The surface our binder covers is a stretch of beta strands and neighbouring loops on a DUF306 domain-containing protein from Trypanosomatidae. Every structure and binding change here is computed, not measured.

Here is the target: MEMKSLIGKYRVLSVNGRPAPAGVTVEFKPGENSGTIQMHAKVANFMNGQLKLGNRKLSGTLVSTMMLGSDDLMNIENALSQGFMDGMAYTVHDGGKLTLKSNTHTIKLVPA

And here is the starting design, a helical minibinder of 77 residues: NNLTPAEKAKLKKLEEMLKDPQVQKIMVGAFKDPEVRQEFEEEIAAARAQGDTAKAEGLQLIYDYFVKNPEFRPLIQ

A model of the two together, with the target as the first chain:
């Protein structure tokens, strides 16, 4: 199932080829409703969302704790927030590696 | 207390965001996970230990709004 291949904890490696700071994580768990995924991320802020899975995309609004962080961390938060709002295409690769792609960002993740 | 006007404005904006029903649904879902509750507790403690009062107050406001609020606590636990 598509959802099962997404479930798990990931470390963000890069955004648009720029290496992410250490400790940036994203976790996907099954949502409470059919066809949804609960997301929790630790970047500069805690970010949470309930994402819909459909049309080979993940989409939904993220809620952030709205604290400031370094420019690198804030860029990653913006990439996640805007990407999921617009609809984030996903590709699961060998070894559980994940690529998320929006109109403006490509985010590469590996299993944590 | 020792918060700047800009920091106070951020807390007020944060408090108004928490009143949005969509935000409430998302955060209730997040706080059902005890690991998420523990992460908030740890980060609040760390912010207070570092003297980052604005960060500590912002995280505390979010945590209390859901985890310690009679309206939401039954949904979380």
């Amino acid at each position: 199932m598509e959802m099962k291949s997404l479930i798990g904890k990931y470390r963000v490696l890069s955004v648009n080829g720029r290496p992410a700071p250490a400790g940036v994580t994203v976790e996907f768990k099954p949502g409470e409703n059919s066809g949804t995924i609960q997301m929790h991320a630790k970047v500069a802020n805690f970010m949470n969302g309930q994402l819909k899975l459909g049309n080979r995309k993940l989409s939904g609004t993220l809620v952030s704790t709205m604290m400031l962080g370094s420019d690198d961390l804030m860029n990653i938060e913006n990439a996640l927030s805007q990407g999921f709002m617009d609809g984030m295409a996903y590709t699961v690769h060998d070894g559980g590696k994940l690529t998320l792609k929006s109109n403006t960002h490509t985010i590469k993740l590996v299993p944590a | 207390n020792n918060l700047t006007p800009a920091e106070k404005a951020k807390l007020k904006k944060l408090e108004e965001m928490l009143k949005d029903p969509q935000v409430q649904k998302i955060m209730v879902g997040a706080f059902k996970d005890p690991e998420v509750r523990q992460e908030f507790e740890e980060e609040i403690a760390a912010a207070r230990a570092q003297g980052d009062t604005a960060k500590a107050e912002g995280l505390q406001l979010i945590y209390d709004y859901f985890v310690k609020n009679p309206e939401f606590r039954p949904l979380i636990q």

The target's strands present lysines, His40, Phe46 and Asn48, while a loop offers Val63, Thr65, Met66 and Met67. We compare each binder variant with its parent, the best design so far, which changes only when a variant outranks it.

We begin with lysine in place of Glu39. Binding-wise, this variant is predicted to be severely impaired. From helix 3, the glutamate hydrogen-bonds to target His40 and lies against Phe46; with lysine, no reliable complex emerges. Losing that bond and bringing positive charge toward the target's lysines may both hurt.

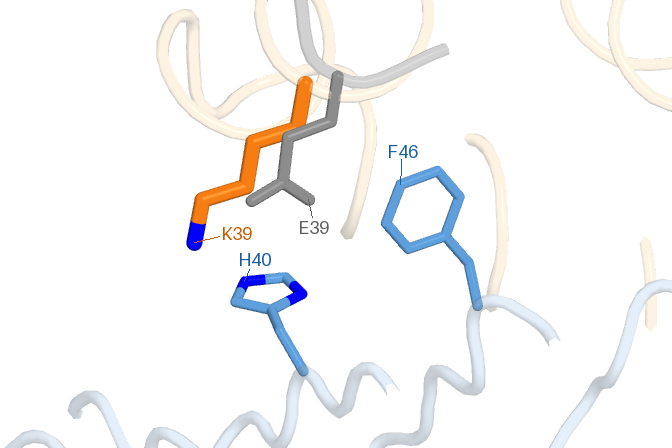
Lysine (new, orange) in place of Glu39 (old, gray), with target His40 and Phe46 (blue). Each close-up shows one of several predicted models, with close polar atoms joined by dashes; the text goes by what most predictions agree on, which may be fewer bonds.

Next, phenylalanine replaces Lys32 and aspartate replaces Glu35. This form is predicted to grip the target far less tightly. Position 32 loses its salt bridge to target Glu32, and the shorter acid at 35 switches from target Lys9 to Lys29. Binder Lys25 and Glu39 pick up the abandoned partners, apparently without compensating, and we cannot blame either substitution alone.

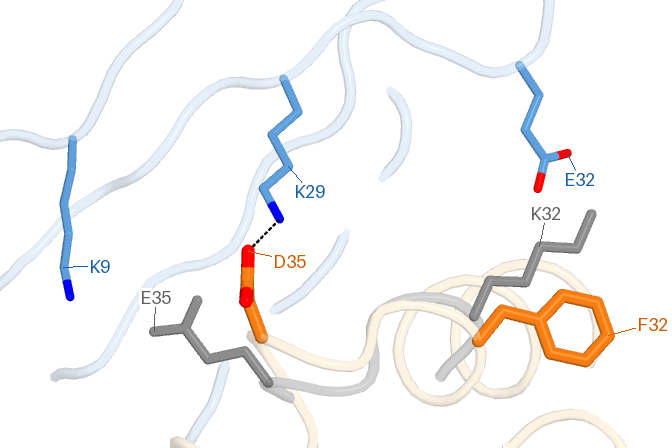
Phenylalanine and aspartate in place of Lys32 and Glu35, with target Lys9, Lys29 and Glu32.

Now take valine in place of Lys10 and histidine in place of Met27. Versus the parent, this is expected to be much the weaker binder. Lys10 only grazes target Leu68, whereas Met27 rests on target Val63. A polar ring may suit that greasy spot poorly, but the variant's placement is too uncertain to tell.

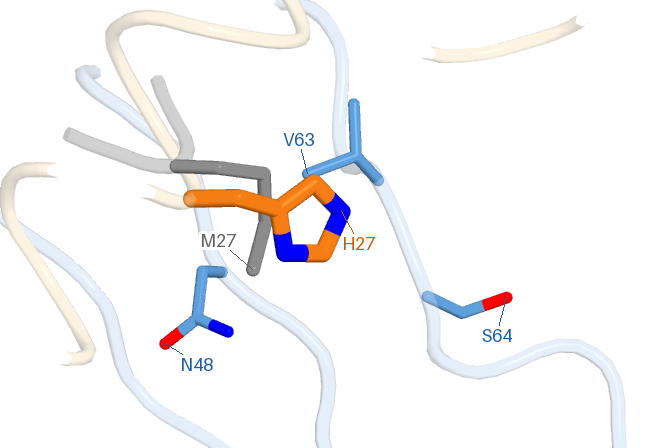
Histidine in place of Met27, with target Asn48, Val63 and Ser64.

With leucine in place of Ala54, the modelled complex seems more tightly bound. Either side chain, on helix 4, merely brushes target Met67, so the contacts don't explain the gain. We carry Leu54 forward.

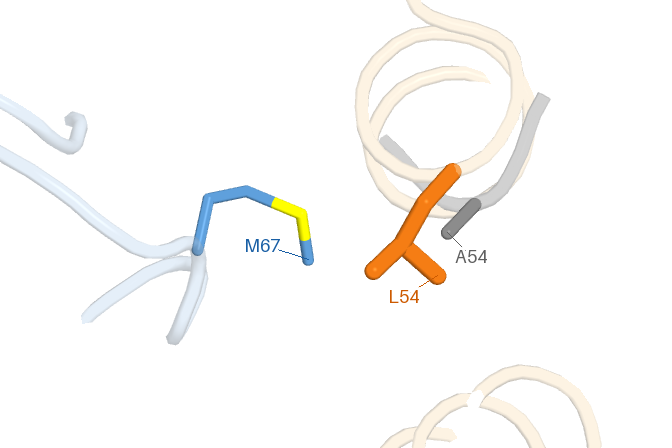
Leucine in place of Ala54, with target Met67.

In this new parent, tryptophan in place of Ile26 plus lysine in place of Leu54 sharply reduces predicted binding. Ile26, on helix 2, nestles against target Asn48, Gly49 and Val63, where tryptophan may be too bulky. But the variant has no dependable docking, and it also gives up the helpful leucine.

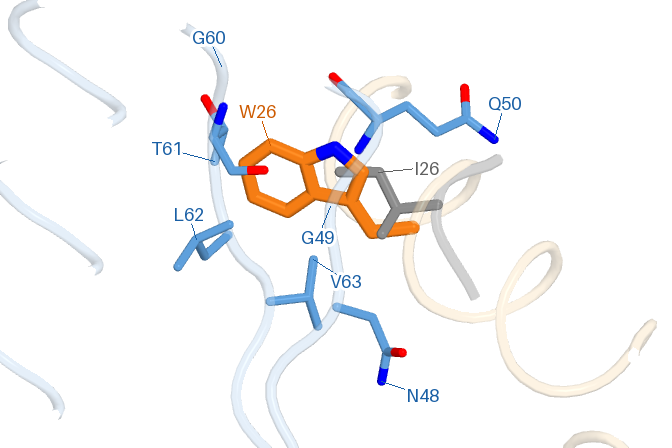
Tryptophan in place of Ile26, laid onto the parent's pose, with target Asn48, Gly49, Thr61 and Val63.

What about aspartate in place of Glu43? Predicted binding is impaired. Both acids, from helix 3, form a salt bridge with target Lys42 and touch Phe46. The partners are unchanged, so perhaps the shorter side chain simply reaches them less comfortably.

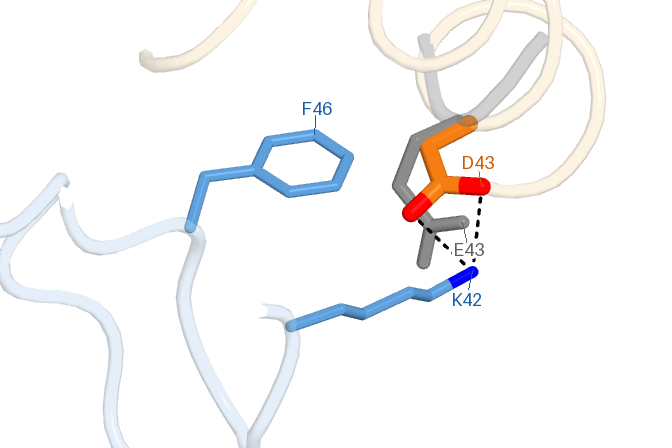
Aspartate in place of Glu43, with target Lys42 and Phe46.

The form with methionine in place of Leu59 is expected to hold the target less tightly. Both residues reach from helix 4 to target Phe46 and Thr65. The contacts offer no explanation, though flexible methionine may cost more to fix in position.

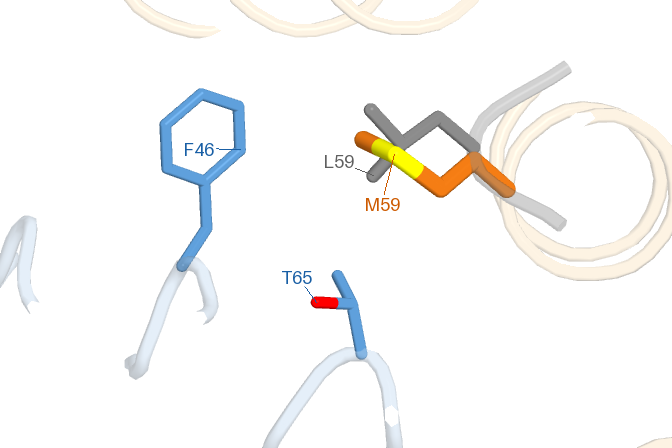
Methionine in place of Leu59, with target Phe46 and Thr65.

Now proline replaces Gly29 and valine replaces Phe40. Against the parent, this is computed to be about as good a binder. Where glycine hardly meets the target, proline touches target Glu32 and its backbone hydrogen-bonds to Gln38. Valine keeps target Phe46 but loses Thr65, and binder Lys25 releases target Gln50. Gains and losses may cancel, and the parent stays.

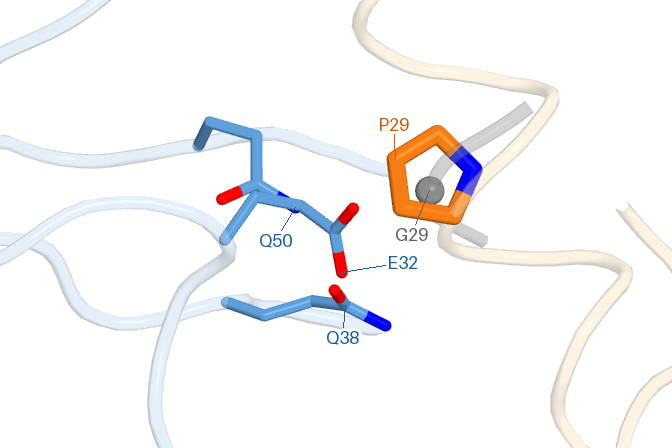
Proline in place of Gly29, with target Glu32, Gln38 and Gln50.

With histidine in place of Lys10, the predicted complex looks more tightly bound. In the parent, this helix 1 lysine hydrogen-bonds to the backbone of target Met66. Histidine keeps that bond and also packs against the methionine, as binder Leu14 now does. Covering Met66 better plausibly helps, although binder Leu59 slips off target Phe46. We keep His10.

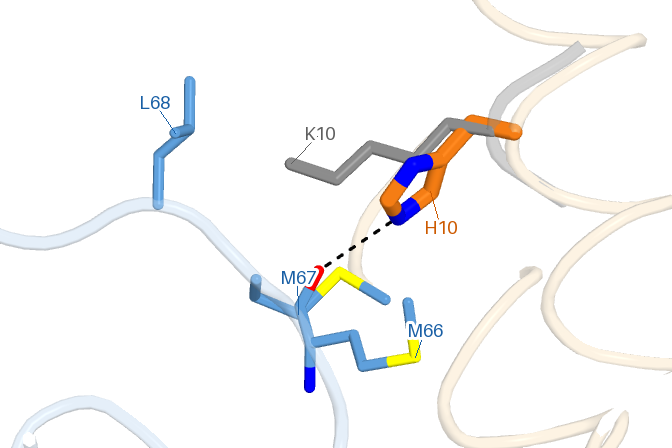
Histidine in place of Lys10, with target Met66, Met67 and Leu68.

In this binder, alanine in place of Gln50 leaves predicted binding about the same. Neither residue makes a lasting target contact from this spot on helix 3, and the parent keeps its glutamine.

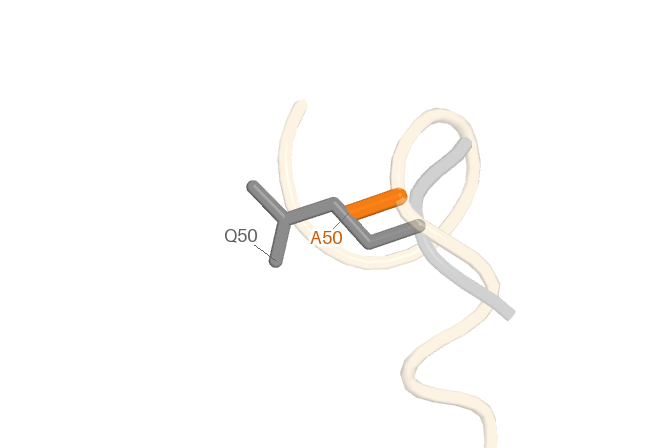
Alanine in place of binder Gln50, with no target residue near enough to draw.

Then comes glutamate in place of Ala30. In binding terms, the variant is computed to be badly impaired. Alanine sits against target Asn48; glutamate keeps that contact and adds hydrogen bonds to target Gln38 and His40. Yet binder Met17 loses target Val63, and binder Lys25 loses target Gln50. Accommodating a larger, charged group may cost more than the new bonds repay.

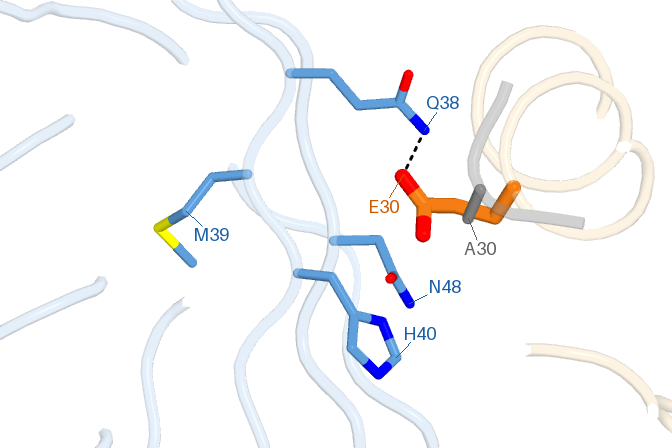
Glutamate in place of Ala30, with target Gln38, Met39, His40 and Asn48.

The form with serine in place of Ile26 and tyrosine in place of Glu43 has a far weaker predicted grip. It finds no convincing position on the target. By inference, serine is too small to fill the space beside target Val63, and tyrosine cannot form the salt bridge to target Lys42.

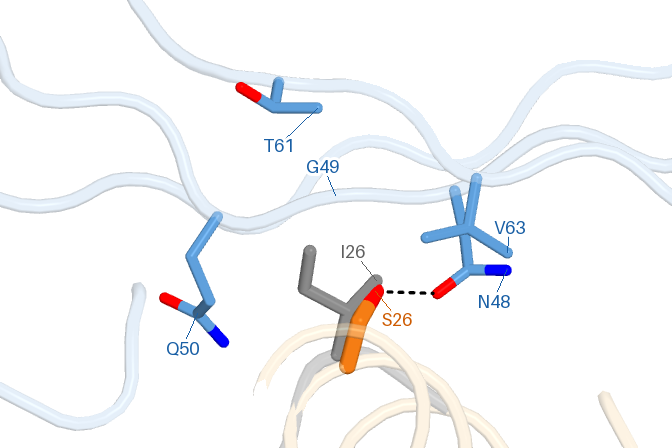
Serine in place of Ile26, with target Asn48, Gly49 and Val63.

Consider tryptophan in place of Phe40. Compared with the parent, it is predicted to bind about equally well. Both rings lie against target Phe46 and Thr65, and binder Leu59 regains target Phe46. There seems to be room for a larger ring but no reward, so Phe40 stays.

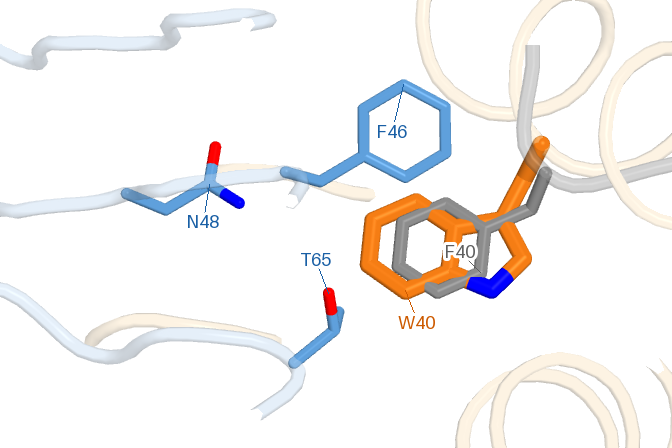
Tryptophan in place of Phe40, with target Phe46, Asn48 and Thr65.

With glycine in place of Ala30 and leucine in place of Asp33, the modelled complex seems far more loosely bound. Glycine scarcely reaches target Asn48. Leucine, in a binder loop, removes a likely repulsion from target Glu27 but trades the salt bridge with target Lys29 for simple packing. Either substitution could be responsible.

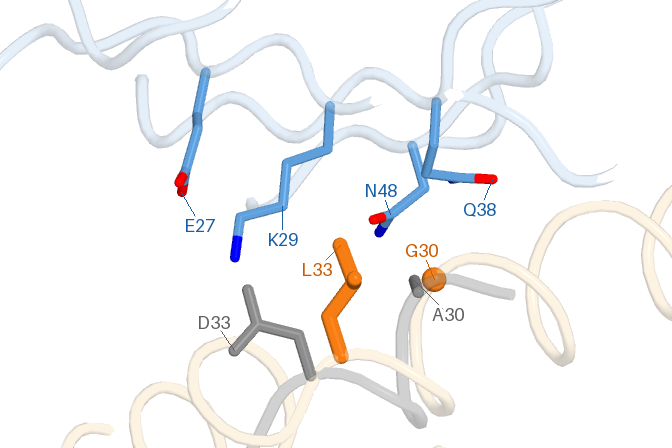
Glycine and leucine in place of Ala30 and Asp33, with target Glu27, Lys29, Gln38 and Asn48.

Here, leucine in place of Glu43 greatly reduces predicted binding. The glutamate pairs with target Lys42 and leans on Phe46, while the variant cannot be placed with confidence. Together with the aspartate result, this suggests that both charge and reach matter.

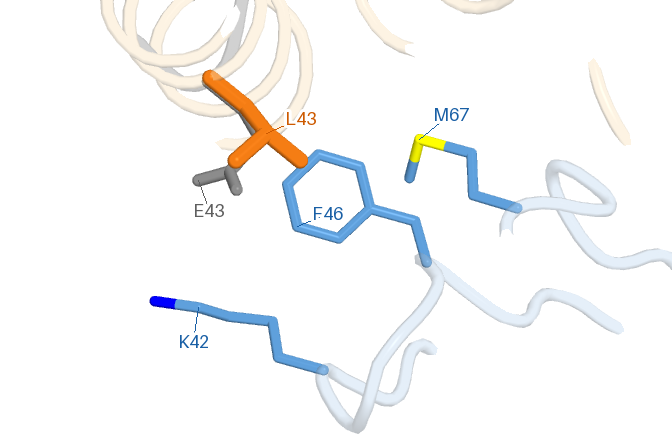
Leucine in place of Glu43, with target Lys42, Phe46 and Met67.

Next, threonine replaces Ile26 and leucine replaces Ala30. Binding-wise, the prediction is a heavy impairment. Both original residues touch target Asn48, and the variant yields no trustworthy arrangement. Threonine may offer too little hydrophobic surface, or leucine too much bulk.

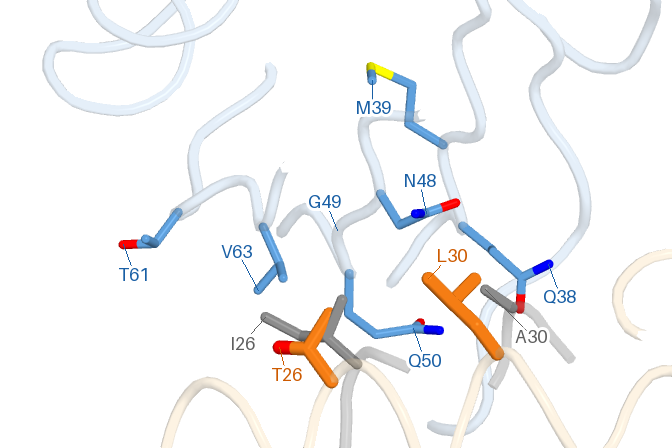
Threonine and leucine in place of Ile26 and Ala30, with target Gln38, Asn48, Gly49 and Val63.

Now take leucine in place of Lys13 and isoleucine in place of Leu14. This form is predicted to grip more tightly. Lys13 has no stable target partner, whereas Leu13 just reaches target Met66, and Ile14 packs against that methionine as Leu14 does. More hydrophobic surroundings for Met66 may help, though we cannot divide the credit. Both substitutions stay.

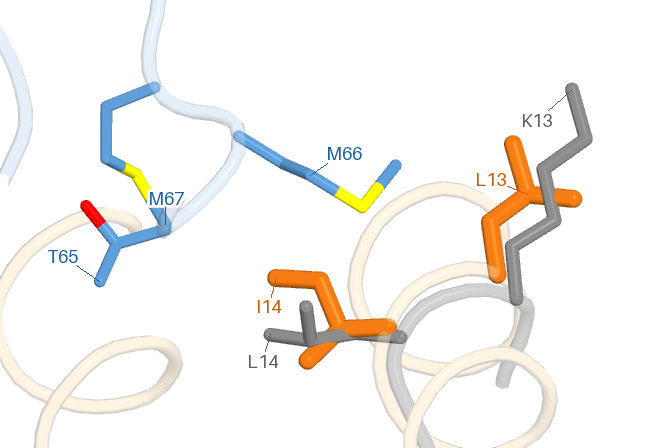
Leucine and isoleucine in place of Lys13 and Leu14, with target Thr65, Met66 and Met67.

That gives our best design, carrying His10, Leu13, Ile14 and Leu54, and predicted to bind far better than the start: NNLTPAEKAHLKLIEEMLKDPQVQKIMVGAFKDPEVRQEFEEEIAAARAQGDTLKAEGLQLIYDYFVKNPEFRPLIQ

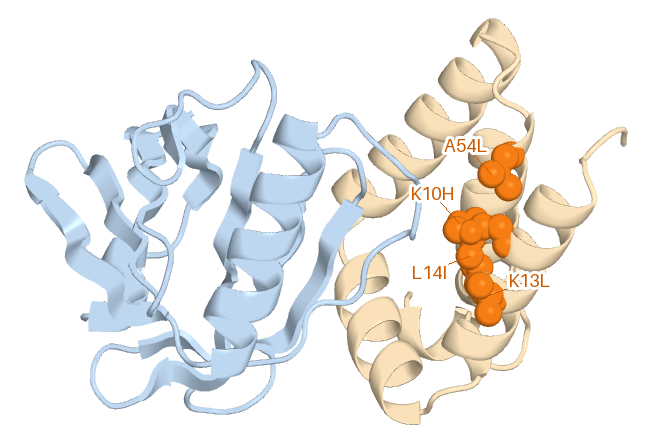
The final complex, with the target pale blue, the binder pale orange and the substituted side chains as orange spheres.

So what does this target want? The predictions favor covering its Met66 with binder His10 and hydrophobic residues at 13 and 14, along with leucine at 54 for reasons we cannot see. On helix 2, they favor keeping Ile26 and Met27 against target Val63, and small Ala30 against target Asn48, though much of that evidence comes from paired substitutions. On helix 3, they favor glutamates at 39 and 43, facing target His40 and Lys42. Binder position 40 tolerates other hydrophobic side chains, while 59 does better with leucine than methionine.

What the predictions discourage is reversing the charge at binder position 39, shortening or removing the acid at 43, crowding position 30 and, less certainly, disturbing the salt bridges made by binder Lys32, Asp33 and Glu35.